# Mutational analysis of a minibinder against an Enterobacteriaceae lipoprotein

The target was a lipoprotein from Enterobacteriaceae.

Target sequence: MFDQVYKKVVTVPADALQPLIPAAQIFTQQLVQVGDYIAQQGEQVSFVANGIQFPTSQQASQYNALIGPLASQHQAFNQAWTAAVNATQ

Starting binder sequence: DDEELEELKEDILKFINALGIFLKLAQNGGSLEQLAEAFEKLKEALEEKFFDAIAEVIIGGKSEDGKYVVTREEFKEVHKMAKAIQKALNELTQ

Structure prediction before any mutation:
Amino acid sequence: MFDQVYKKVVTVPADALQPLIPAAQIFTQQLVQVGDYIAQQGEQVSFVANGIQFPTSQQASQYNALIGPLASQHQAFNQAWTAAVNATQ
Amino acid sequence: DDEELEELKEDILKFINALGIFLKLAQNGGSLEQLAEAFEKLKEALEEKFFDAIAEVIIGGKSEDGKYVVTREEFKEVHKMAKAIQKALNELTQ
């Protein structure tokens, strides 16, 4: 009886939560790198209604390369988040 | 807006702290009462989608209607927040 309660309350949630850490780390690291790039451009960057504008196509291309992995990393984090929520109910 | 960002930062750091406490108790064999209490706090924090908000600010608002505008000061605060979150997440693995 105690083994079944411990498994349900501790082991299953802990196992579901473990993948959340590296998924959050990967996603957050990419967000930090994108932010670092924007900060490095300084006052050249314009903040407008539909996003961030750069004065040259080269700067925009580098920015687009940095944000390229974000969609899949965000999805991977959200999948880990959903699994953790399901396991902790 | 500045108060909303501070609440978001606090909520994310609270989530990271609750995660660390629960996983440490699970690894170190905490009492069932300690584990149940830590689990309830973690469960409450898990119902928020904090990281979507951070991504939207860093990427500069991807709303189709174009009404979201990130100020330079808001960007700086969220960028600083993302670095603090990165540091806190890295410390969980040590």

Nothing was measured experimentally; all structures and outcomes described here are computational predictions.

## 1. F22Y, E48V, I85Y

In the starting binder, Phe22 in helix 1 lay against target Pro13, Ala14 and Leu17, loop residue Glu48 grazed target Trp81, and Ile85 in helix 4 touched target Thr28. Predicted binding was weaker for the mutant. Tyr22 hydrogen-bonded to the target backbone at Val9 and Val10 but lost Ala14, while Val48 and Tyr85 kept the old contacts. Burying a hydroxyl may have cost more than those bonds returned, although no mutation was tested alone.

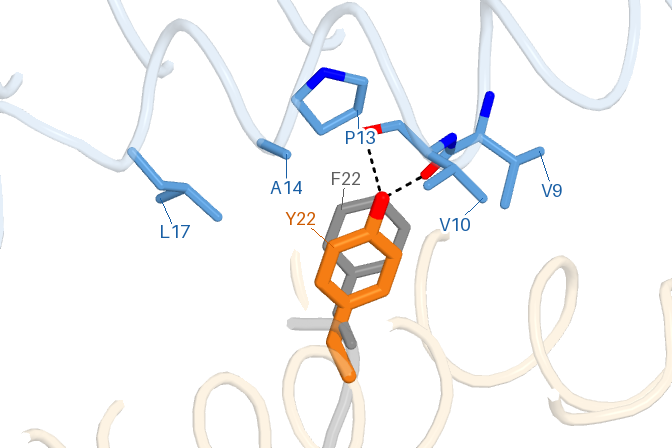
F22Y, with the old side chain in gray, the new one in orange, and target Val9, Val10, Pro13, Ala14 and Leu17 in blue. Dashes in these pictures mark polar contacts in a single prediction; only those that persist from model to model count as bonds in the text.

## 2. V70P

Val70, in a binder loop, rested on target Phe47. The calculation was indifferent to proline here, and the starting design was retained. Pro70 met the same ring, suggesting that either small nonpolar residue could cover it.

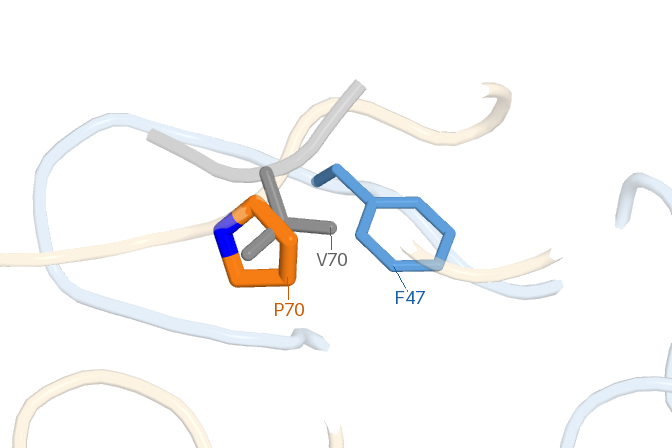
V70P beside target Phe47.

## 3. L35F, L42I, T71D

Leu35 and Leu42 in binder helix 2 contacted target Val10 and Leu17, respectively, and loop residue Thr71 brushed target Phe47. The mutant scored about level with the starting design and was not kept. Each replacement retained its partner, so the helix 2 sites seemed to tolerate other hydrophobic shapes.

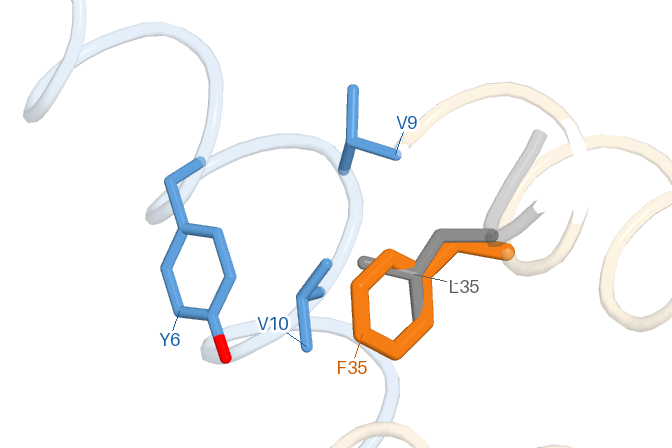
L35F with target Tyr6, Val9 and Val10.

## 4. T71S, Q86K

Binder Thr71 made marginal contact with target Phe47, and Gln86 in helix 4 lay on target Val32. The pair was favored by the calculation, and this mutant became the best design so far. Lys86 reached target Gln29 as well as Val32, whereas Ser71 stayed peripheral. The lysine seemed the likelier contributor, and the gain came despite loss of the salt bridge between binder Lys83 and target Asp36.

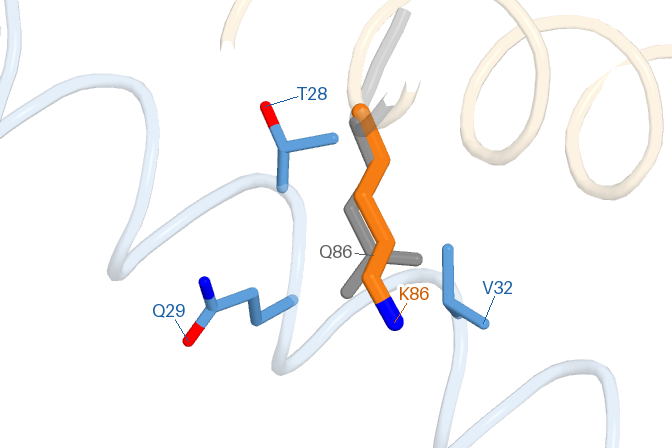
Q86K with target Thr28, Gln29 and Val32.

## 5. K86E

This mutation reversed the charge of binder Lys86, which touched target Gln29 and Val32. The mutant was a poorer predicted binder, so lysine stayed. Glu86 had the same neighbors, pointing to charge as the likely cause: with Asp36 one turn beyond Val32, this target helix may prefer a positive partner.

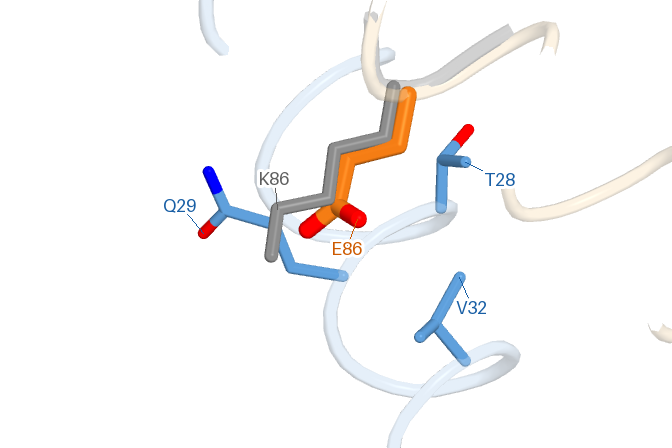
K86E with target Thr28, Gln29 and Val32.

## 6. E6K, I54L, A55Y

Binder Glu6 had no persistent target contact, while Ile54 and Ala55 in helix 3 touched target Leu31 and His74, respectively. Predicted binding was essentially unchanged, and the mutant was set aside. Lys6 remained off the interface, Leu54 kept Leu31, and Tyr55 spread over target Phe27, Leu70, Ala71 and His74. This extra packing may have been offset by the other mutations or by binder Ile59 losing target Leu70.

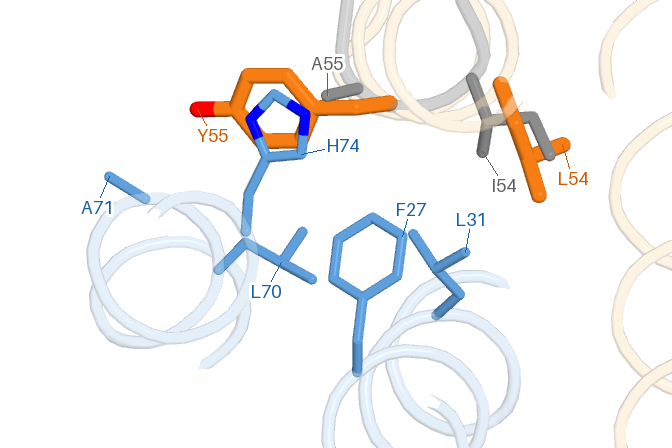
A55Y and I54L with target Phe27, Leu31, Leu70, Ala71 and His74.

## 7. F75N, A82V

In binder helix 4, Phe75 sat among target Ile38, Phe47 and Ile52, and Ala82 touched target Leu31. The mutant scored far below the best design so far and was discarded. It could not be placed reliably on the target, so its contacts were unknown. A small polar asparagine probably suited this hydrophobic patch poorly, though crowding by Val82 could also have contributed.

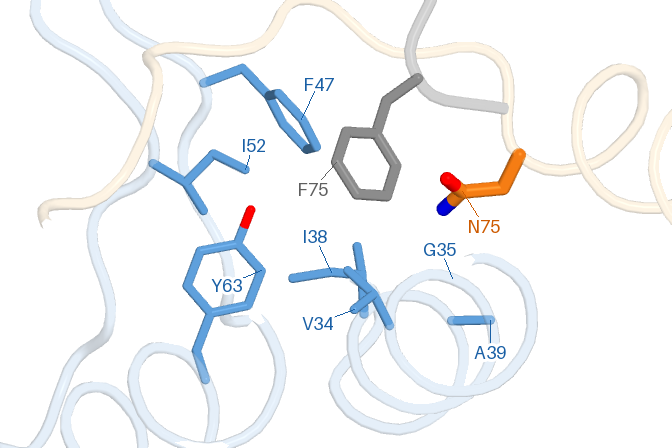
F75N superimposed on the earlier design's pose, with target residues including Ile38, Phe47 and Ile52.

## 8. A26L, I54W, T93F

Binder Ala26 skimmed target Tyr6, Val10 and Ala14; Ile54 contacted target Leu31; and Thr93, near the binder's C terminus, lightly touched target Ile21 and Gln25. The calculation strongly disfavored these larger residues, and none was kept. Phe93 settled against Ile21 and Gln25, but Leu26 and Trp54 found no new partners. Binder Leu23, Phe51 and Phe75 all lost contacts, suggesting that the added bulk disturbed the wider fit.

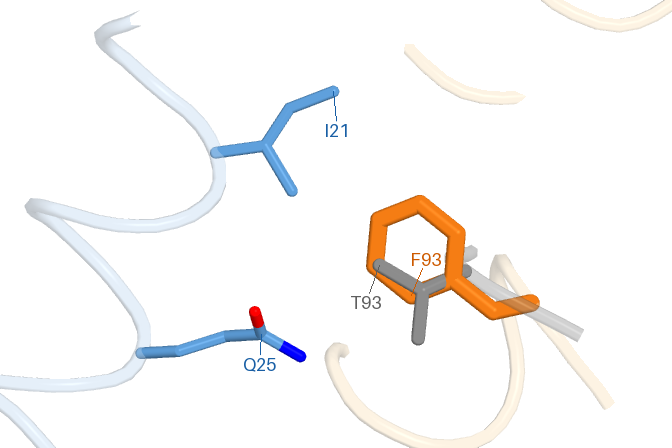
T93F with target Ile21 and Gln25.

## 9. F15L, F75A

Phe15 in binder helix 1 leaned on target Trp81, and Phe75 on target Ile38, Phe47 and Ile52. Shrinking both was expected to hurt, and the mutant was dropped. Leu15 still reached Trp81, but Ala75 retained only Phe47. Lost hydrophobic coverage at position 75 was a plausible cause, although binder Phe50 also parted from Trp81.

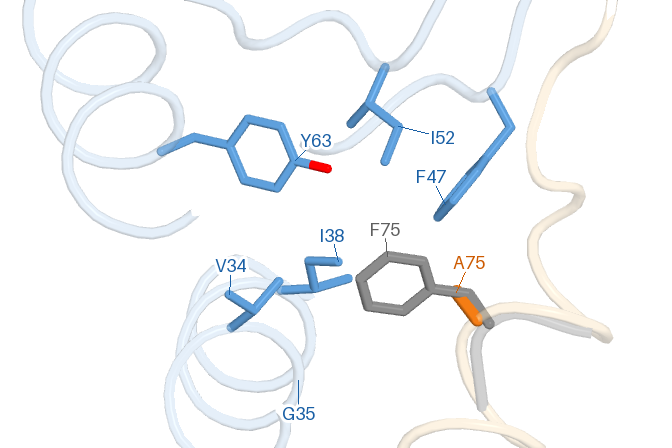
F75A with target residues including Ile38, Phe47 and Ile52.

## 10. F15M, E48D, I58L

Binder Phe15 contacted target Trp81, which Glu48 only grazed, and Ile58 in helix 3 lay on target Leu31. This mutant scored below the best design so far and was not adopted. Met15 and Leu58 kept those partners, and Asp48 remained marginal. Binder Phe50 and Phe51 lost target Trp81 and Ala24, respectively, so even modest changes in shape may have shifted helix 3.

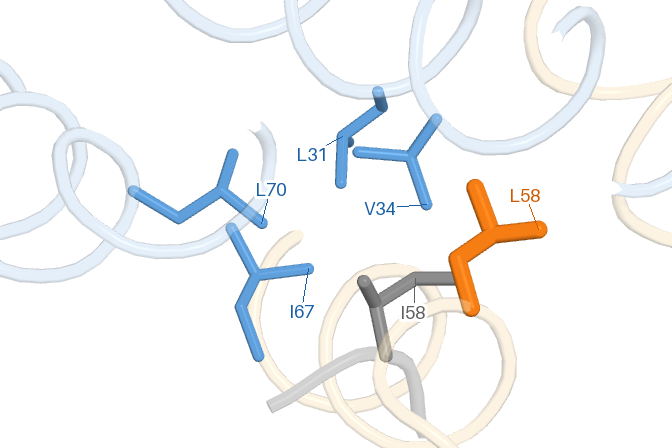
I58L with target Leu31, Val34, Ile67 and Leu70.

## 11. A36I, F39W, A55Y

In binder helix 2, Ala36 had no lasting target contact and Phe39 touched target Pro13 and Thr88; in helix 3, Ala55 met target His74. Predicted binding was stronger, and all three mutations were carried forward. Ile36 reached target Val9, Trp39 added target Leu17 and Ala84, and Tyr55 covered target Phe27, Leu31, Leu70 and His74. Broader hydrophobic burial probably helped, but the credit could not be divided, and A55Y had earlier appeared in a neutral mutant.

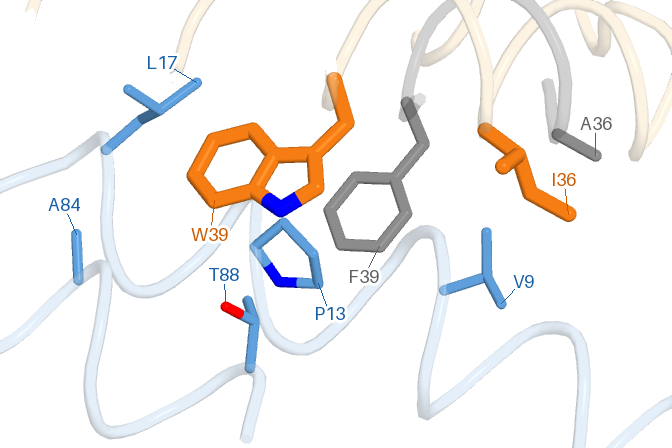
F39W and A36I with target Val9, Pro13, Leu17, Ala84 and Thr88.

## 12. I54L, K62S, R72Y

Binder Ile54 now only brushed target Leu31, and loop residue Lys62 had no stable partner. Arg72 in helix 4 lay on target Phe47 and hydrogen-bonded to the target backbone at Gly42 and Val45. The combination was disfavored by the calculation and rejected. Tyr72 contacted target Gly42, Glu43 and Phe47 without those bonds, while Leu54 and Ser62 were peripheral. This target loop probably preferred arginine, whose guanidinium group pairs well with exposed carbonyls.

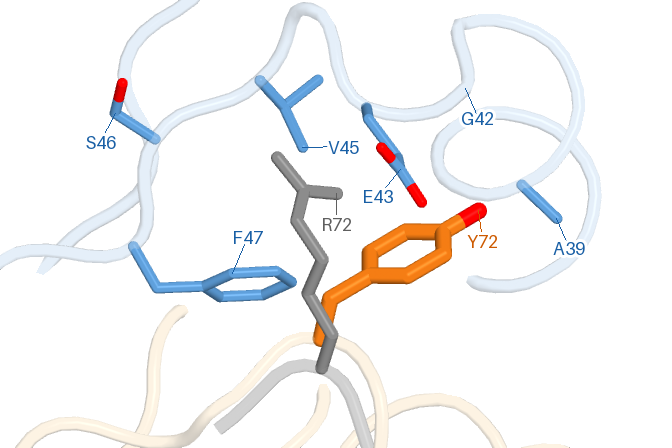
R72Y with target residues including Gly42, Glu43, Val45 and Phe47.

## 13. V70P

Binder Val70, still against target Phe47, was changed to proline in the updated background. Predicted binding again hardly moved, and valine stayed. Pro70 preserved the contact and nothing changed elsewhere, consistent with a loop that could accommodate proline's restricted backbone.

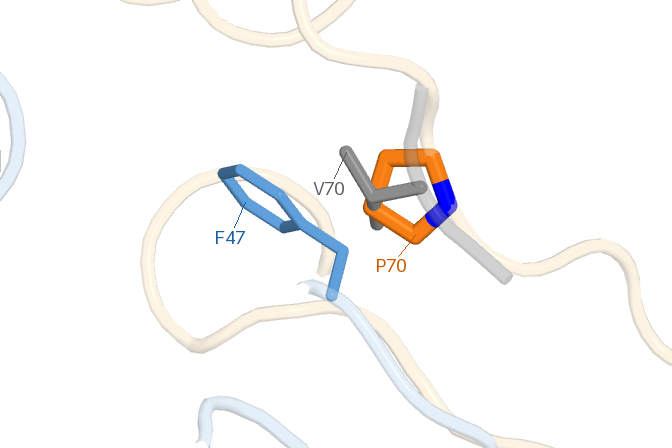
V70P next to target Phe47.

## 14. Y55S

Binder Tyr55 spanned target Phe27, Leu31, Leu70 and His74. The serine mutant was a much poorer predicted binder, and tyrosine was retained. Ser55 made only glancing contact with Phe27 and Leu31. This single mutation showed that the design depended on Tyr55, probably because its ring filled the space between target helices.

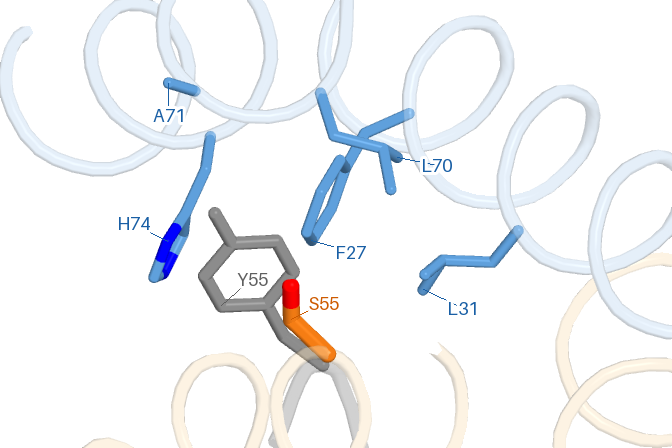
Y55S with target Phe27, Leu31, Leu70, Ala71 and His74.

## 15. W39R

Binder Trp39 lay against target Pro13, Leu17, Ala84 and Thr88. The arginine mutant scored above the best design so far and replaced it. Arg39 rested on target Val9, Pro13 and Thr88 and hydrogen-bonded to the target backbone at Lys8, Thr88 and Gln89. Its aliphatic stem apparently preserved packing, while its charged tip could satisfy carbonyls near the end of the target's last helix better than an aromatic ring could.

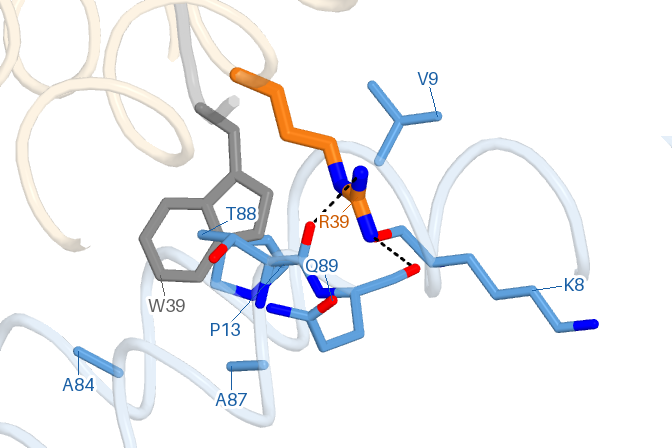
W39R with target residues including Lys8, Val9, Pro13, Thr88 and Gln89.

## 16. F22M, D52T, F75W

Binder Phe22 covered target Val10, Pro13, Ala14 and Leu17; Asp52 in helix 3 hydrogen-bonded to target His74; and Phe75 contacted target Gly35, Ile38, Ala39 and Phe47. Together the mutations were expected to hurt, and they were not kept. Met22 and Trp75 retained the same neighbors, but Thr52 had no persistent contact. Loss of the His74 bond was one possible cause, and a poorer fit at either hydrophobic site was another.

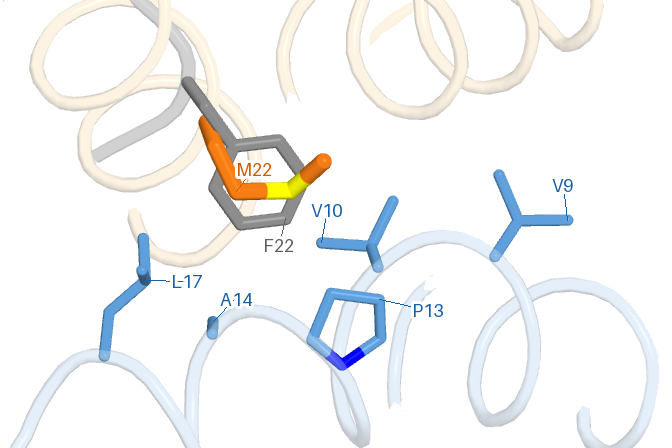
F22M with target Val9, Val10, Pro13, Ala14 and Leu17.

## 17. Y68Q, K83R

Tyr68 in a binder loop skirted target Val48 and Ala49. Lys83 in helix 4 touched target Val32 and had regained its salt bridge with target Asp36. The mutant was a comparable predicted binder and was not adopted. Arg83 reproduced both interactions and Gln68 stayed at the margin, suggesting that either basic residue could serve at position 83.

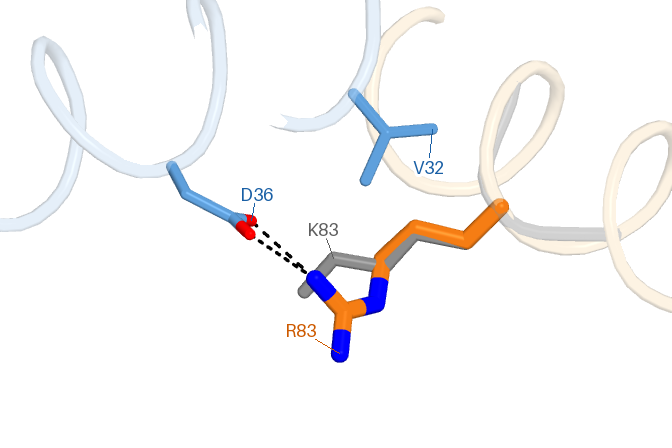
K83R with target Val32 and Asp36.

## 18. G60D, V70P

Binder loop residue Gly60 lightly touched target Val48, Gly51 and Ile52, and Val70 rested on target Phe47. The calculation showed no clear preference, leaving the best design so far in place. Asp60 grazed Gly51 and Pro70 kept Phe47. Contacts gained by binder Arg39 and Ile59 may have balanced those lost by Asp52, Tyr55 and Ile58.

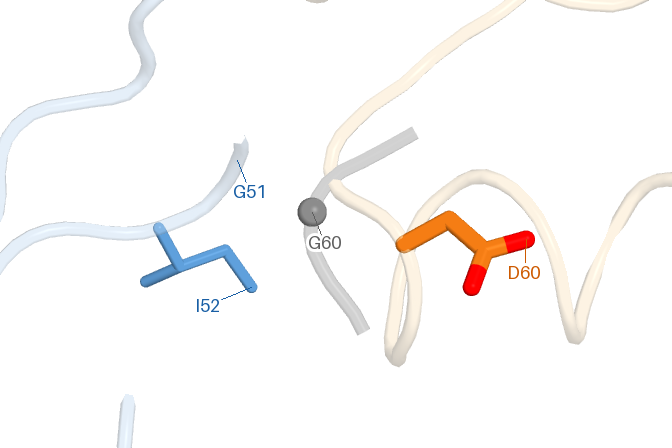
G60D with target Gly51 and Ile52.

## Final design and target preferences

Mutant 15 was the best overall. It differed from the start by A36I, F39R, A55Y, T71S and Q86K, and was a far better predicted binder with a confidently modelled interface.

Final binder sequence: DDEELEELKEDILKFINALGIFLKLAQNGGSLEQLIEAREKLKEALEEKFFDAIYEVIIGGKSEDGKYVVSREEFKEVHKMAKAIKKALNELTQ

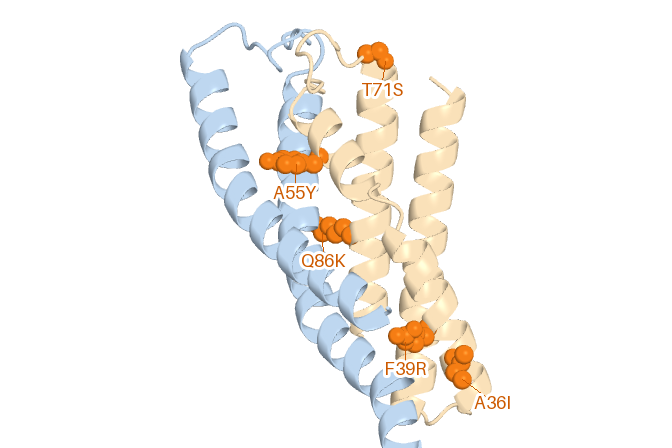
The final complex, with the target in pale blue, the binder in pale orange, and side chains that differ from the start as orange spheres.

The predictions favored a broad hydrophobic interface with aromatic anchors. The clearest was binder Tyr55, over target Phe27, Leu31, Leu70 and His74. Binder Phe75 at target Ile38 and Phe47, Phe22 at target Pro13 and Leu17, and Phe15 at target Trp81 also appeared worth keeping, although they were changed only alongside other residues. Binder positions 35, 42 and 70 accepted alternative nonpolar side chains, and Ile36 extended the packing to target Val9.

Around these anchors, the predictions favored long basic side chains on the binder: Arg39 and probably Arg72 for bonding to the target backbone, lysine or arginine at 83 opposite target Asp36, and Lys86 beside target Val32. The bond from binder Asp52 to target His74 may also have contributed.

The calculation disfavored serine at binder position 55 and glutamate at 86. On the less direct evidence of combined mutations, it also argued against a small or polar residue at 75, tyrosine at 72, and adding bulk at 26, 54 and 93 together.